Q: A tyrosine lies among methionine and leucine side chains on the strands of this target, a DUF1934 domain-containing protein from Bhargavaea. The binder is a nanobody, and numbering runs sequentially along each chain.

Target sequence: MNGGIQMNIPEEGRAVSIRLVTTVRQPGEKPFRNFIRAEGLLIEKAGRTYLSFEENGDGQEIRTMVRMGHEEGLIMRNGTVSMRLPLVPGEQREGRYGNGGVDLPLTVKTDSVRYEPGSAGRFSAAYDLLSGSETVGTYDVEFTYSEGKA

Starting nanobody: QVQLVESGGGSVQAGGSLRLSCAASGNILSLLYVGWFRQGPGKEREGVASIFNFDGNRYYTDSVKGRFTISQDNAKNTIYLQMNSLKPEDTAMYFCAGRKSPGMGWLKPEKYDYWGRGTQVTVSS

What kind of evidence are we discussing?

A: Every structure and binding effect here is computed, and none is measured.

Q: The first candidate changes binder Asn27 to Met and Phe54 to Lys. Is it tighter or looser than the starting sequence?

A: Far looser, by prediction, with no reliable pose. In the parent sequence, Asn27 in CDR1 only grazes target Gly100 and Gly101, while Phe54 in CDR2 sits against target Met83, Tyr97, Leu106, Leu129 and Val136. A charge probably suits that greasy pocket poorly, though the two mutations cannot be separated.

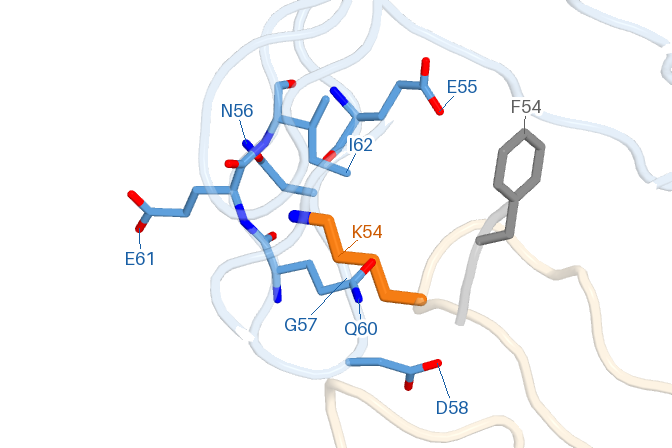
Phe54 to Lys, with the variant laid onto the earlier pose near target Asp58, Gln60 and Ile62; old side chains are gray, new ones orange and target residues blue. Dashes in these pictures mark polar contacts in a single prediction; the discussion ignores those that don't recur across predictions.

Q: Evaluate binder Leu32 to Val: better, worse or equivalent?

A: A worse binder in the model. This CDR1 leucine rests on target Val102 and Leu104. Valine, one carbon shorter, hardly reaches them, so length seems to matter.

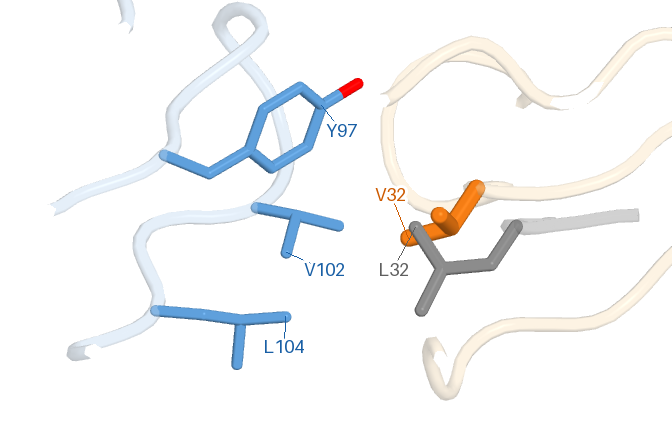
Leu32 to Val, with target Tyr97, Val102 and Leu104.

Q: A colleague thinks binder Trp106 to Val binds more poorly than the parent sequence. Is that true?

A: Yes, the prediction agrees. The CDR3 tryptophan lies against target Gln26 and Phe32, whereas valine meets only Glu29. Binder Tyr59 also leaves target Phe32, and binder Arg58 loses its salt bridge to target Asp58. The small side chain may disturb the surrounding fit.

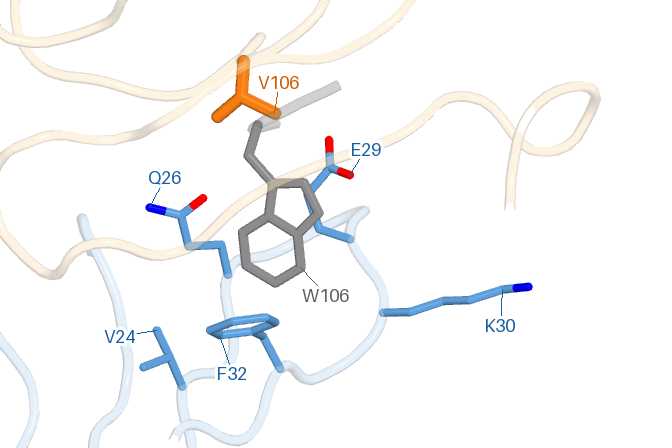
Trp106 to Val, with target Gln26, Glu29 and Phe32.

Q: How does predicted affinity change with binder Arg58 to Tyr plus Tyr59 to Asp?

A: It falls steeply, and no dependable pose emerges. These CDR2 residues supply the salt bridge to target Asp58 and a ring against target Phe32. Losing either or both could be responsible.

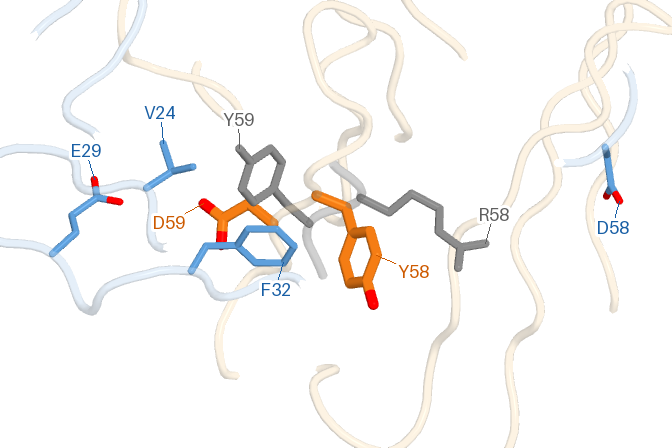
Arg58 to Tyr and Tyr59 to Asp, with target Phe32 and Asp58.

Q: Is binder Asn53 to Met tighter or looser than the parent sequence?

A: Predicted to be looser. This CDR2 position hydrogen bonds to target Tyr97 through its backbone, and methionine preserves that. Binder Phe54 slips off target Val136 while binder Pro102 gains target Ser131, but these shifts do not clearly explain the loss.

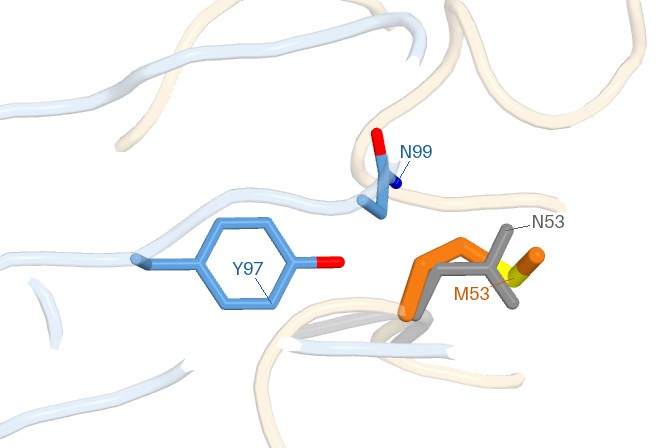
Asn53 to Met, with target Tyr97 and Asn99.

Q: How do you rate binder Phe54 to Gly with Asp55 to Leu?

A: A much worse binder, as modelled. Glycine gives up the ring's packing and makes only a backbone hydrogen bond to target Arg77. Leu55 trades a hydrogen bond to target Tyr139 for packing on Met83, Leu129 and Tyr139. The pose shifts, and binder Leu32, Asn57 and Arg58 lose contacts. Removing the ring is a plausible cause, but it is not isolated.

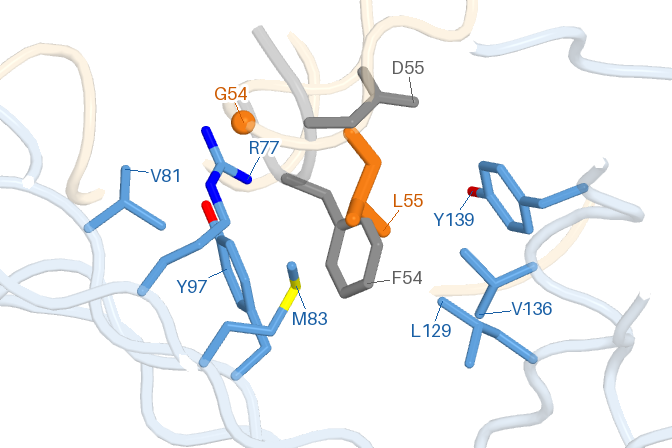
Phe54 to Gly and Asp55 to Leu, with target Arg77, Met83, Tyr97 and Tyr139.

Q: My colleague expects binder Phe54 to Leu to weaken binding. Does it?

A: No, it is predicted to bind more strongly, and it becomes the parent sequence. Leucine retains target Tyr97 and Leu106, covering less of the pocket than the ring does. Meanwhile binder Pro102 gains target Ser131, and binder Trp106 gains target Glu29. A smaller hydrophobic side chain may let the loops settle more comfortably.

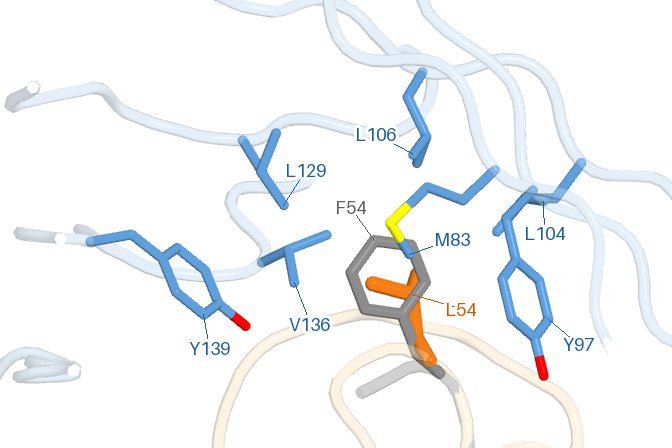
Phe54 to Leu, with target Met83, Tyr97, Leu106 and Leu129.

Q: Describe the change in predicted affinity from binder Trp106 to Arg.

A: It holds steady, so the parent sequence stays. Tryptophan now covers target Val24, Gln26, Glu29 and Phe32. Arginine lies along Glu29 and hydrogen bonds to Gln26 and the Lys30 backbone, though binder Gly105 loses its bond to target Gln26. Unlike valine, it apparently has the reach and polarity to compensate for the ring.

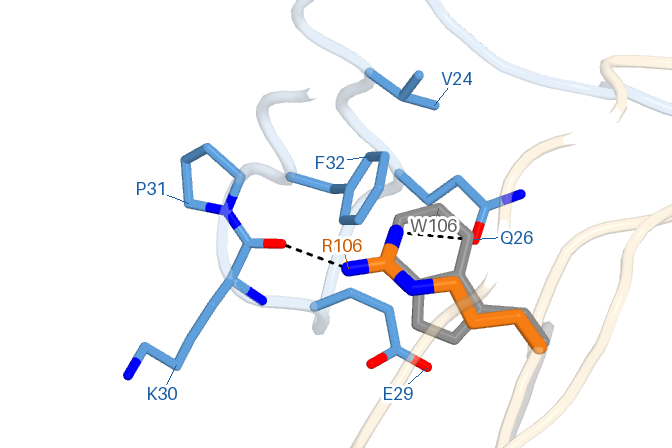
Trp106 to Arg, with target Gln26, Glu29, Lys30 and Phe32.

Q: Is binder Asn57 to Phe together with Trp106 to Arg tighter or looser?

A: Tighter in the prediction, and both mutations carry forward. In CDR2, Asn57 packs only against target Phe32, while phenylalanine spreads across Thr22, Val24, Phe32 and Asn34. Arginine again replaces the tryptophan's packing with contacts to target Glu29 and the Lys30 backbone. Since it is neutral alone, the gain probably comes from the new ring covering the strands.

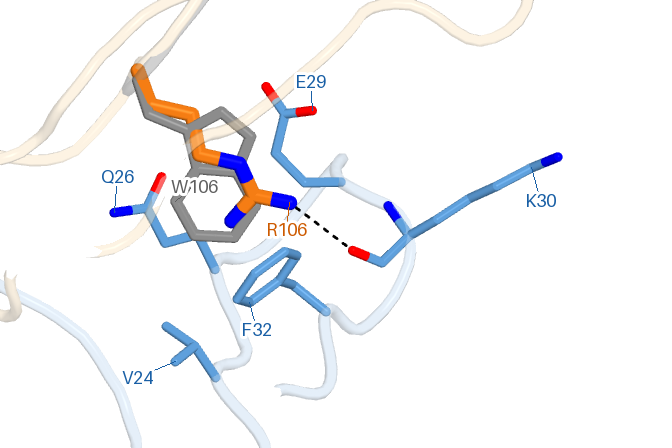
Trp106 to Arg, with target Val24, Glu29, Lys30 and Phe32.

Q: Evaluate binder Asp55 to Phe against this parent sequence.

A: Equivalent by prediction, so Asp55 stays. The hydrogen bond to target Tyr139 gives way to packing on Met83, Leu129 and Tyr139. Elsewhere, binder Ser101 and Arg106 gain hydrogen bonds while binder Met104 loses one. The exchanges seem to cancel.

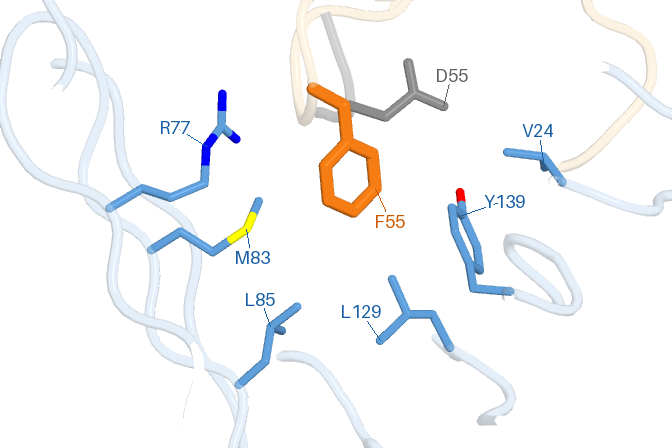
Asp55 to Phe, with target Met83, Leu129 and Tyr139.

Q: Is my colleague right that binder Tyr33 to Ser plus Asn53 to Ser binds more poorly?

A: No, predicted binding is comparable, and the parent sequence is unchanged. CDR1 loses the hydrogen bond from Tyr33 to target Gln26, but binder Arg106 picks up that partner. Ser53 keeps the backbone bond to target Tyr97, and may be small enough to fit where methionine does not.

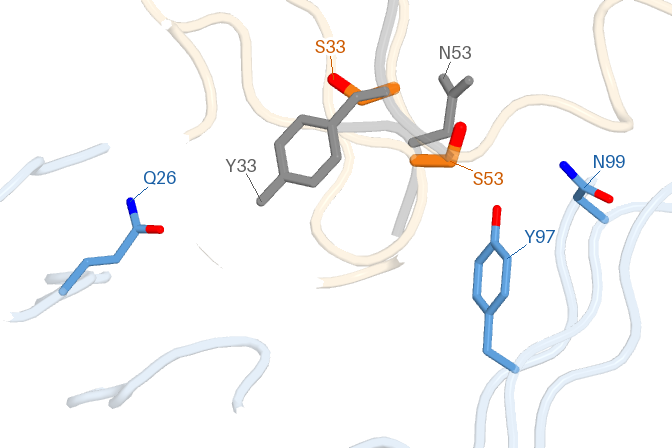
Asn53 to Ser and Tyr33 to Ser, with target Gln26, Tyr97 and Asn99.

Q: What happens to predicted affinity with binder Tyr59 to Ser and Met104 to Phe?

A: It falls. Serine abandons the tyrosine's contact with target Phe32. In CDR3, Phe104 keeps target Gln26 and Pro27 but loses the methionine's packing and backbone hydrogen bond with Thr135. Either mutation could account for the decline.

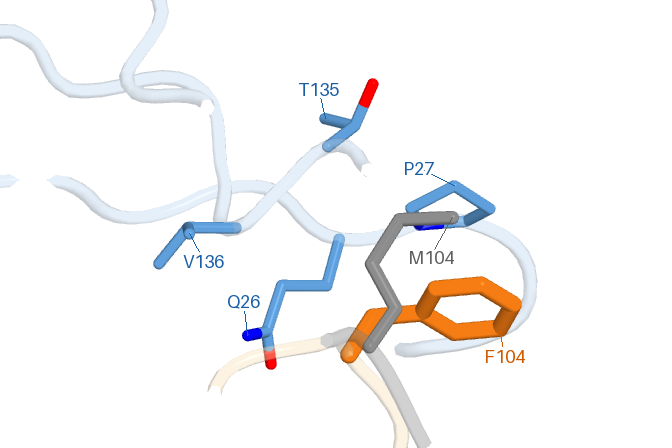
Met104 to Phe, with target Gln26, Pro27 and Thr135.

Q: Does binder Phe57 to Gln make a tighter or a looser binder?

A: A far looser one, as computed. Glutamine still meets target Phe32 and Asn34 but misses Thr22 and Val24, and binder Pro102 comes off target Val136. This single mutation supports the idea that these strands favor a broad nonpolar face.

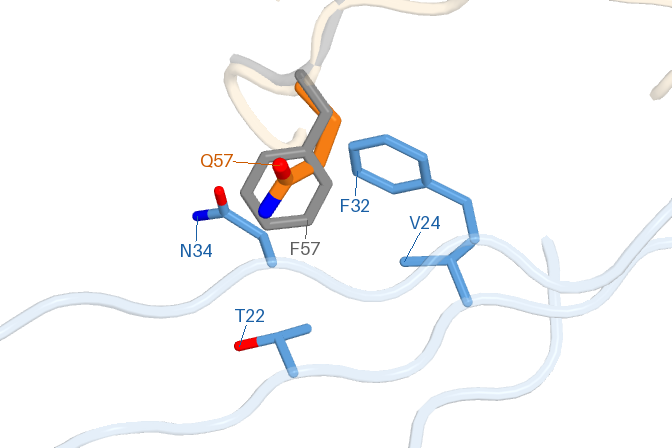
Phe57 to Gln, with target Thr22, Val24, Phe32 and Asn34.

Q: Is binder Met104 to Ile better, worse or equivalent?

A: Better in the model, and it becomes the parent sequence. Isoleucine touches the same target residues, Gln26, Pro27 and Thr135, without the backbone bond to Thr135. The contacts do not explain the gain, though a branched, less flexible side chain may cost less to hold in place.

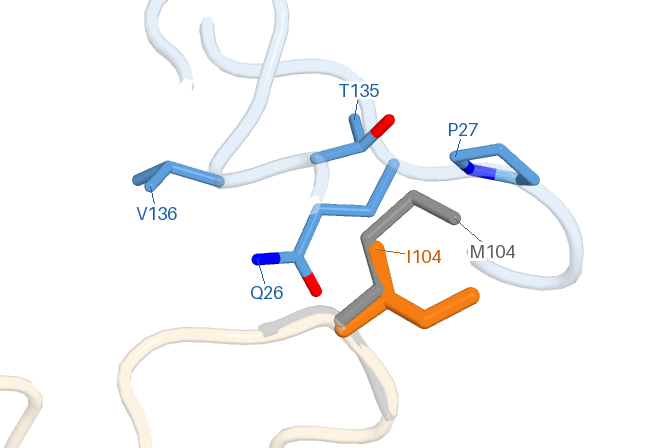
Met104 to Ile, with target Gln26, Pro27 and Thr135.

Q: My colleague suspects that binder Pro102 to Ala weakens binding. Is that so?

A: No, modelled binding is comparable, and the proline stays. It sits in CDR3 against target Leu104, Ser131 and Val136, which alanine merely brushes. That packing appears to contribute little.

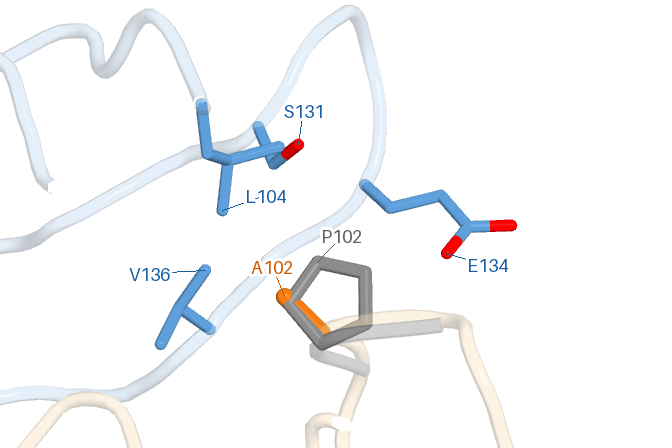
Pro102 to Ala, with target Leu104, Ser131 and Val136.

Q: Describe the change in predicted affinity from binder Phe57 to Ser with Pro102 to Ser.

A: It drops sharply. Of their earlier target partners, Ser57 retains only Phe32 and Ser102 only Leu104. Binder Asp62 also loses its salt bridge to target Lys30. The glutamine and alanine candidates point toward the missing ring, although Ser102 may contribute.

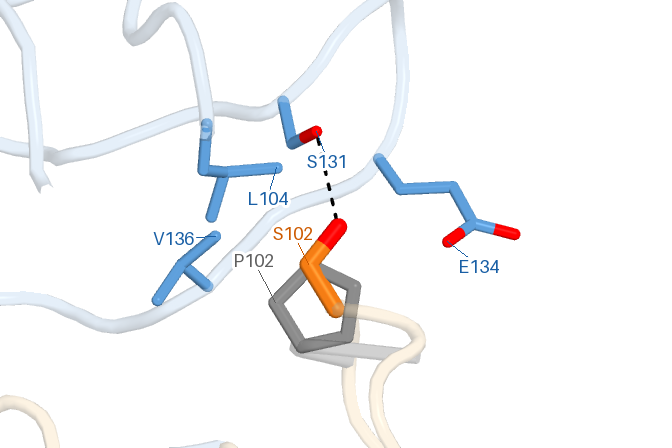
Pro102 to Ser, with target Leu104, Ser131 and Val136.

Q: Which design is best overall?

A: The one carrying Phe54 to Leu, Asn57 to Phe, Met104 to Ile and Trp106 to Arg. It is predicted to bind far better than the start, with a confidently modelled interface.

Final sequence: QVQLVESGGGSVQAGGSLRLSCAASGNILSLLYVGWFRQGPGKEREGVASIFNLDGFRYYTDSVKGRFTISQDNAKNTIYLQMNSLKPEDTAMYFCAGRKSPGIGRLKPEKYDYWGRGTQVTVSS

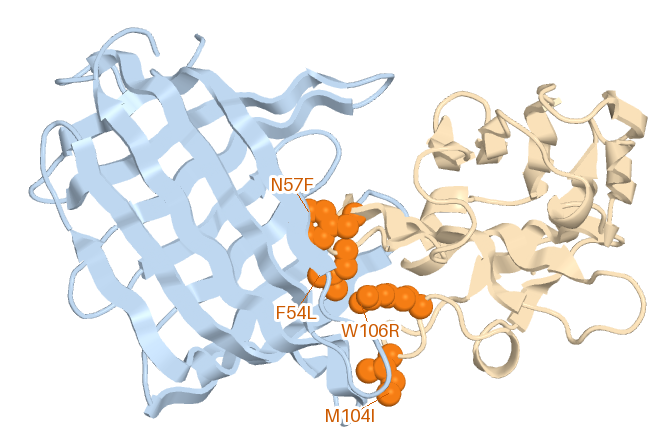
The whole final complex, with the target pale blue, the binder pale orange and side chains that differ from the start as orange spheres.

Q: What does this target want from a binder?

A: The predictions favor well-fitted hydrophobic side chains: an aromatic ring at binder 57 across target Thr22, Val24, Phe32 and Asn34, and leucine at binder 54 against target Met83, Tyr97 and Leu106. Leucine at binder 32 suits the patch around target Val102, and isoleucine at binder 104 suits target Gln26, Pro27 and Thr135. Binder 106 needs reach, from either tryptophan or arginine. Binder Tyr59, beside target Phe32, seems worth keeping, although it only changes in paired mutations.

There is more freedom at binder 55 and 102, which tolerate phenylalanine and alanine respectively. The predictions argue against small or polar residues at binder 57, valine at 32 or 106, and methionine at 53. With less certainty, they also discourage lysine or glycine at 54 and replacing Arg58 and Tyr59 together.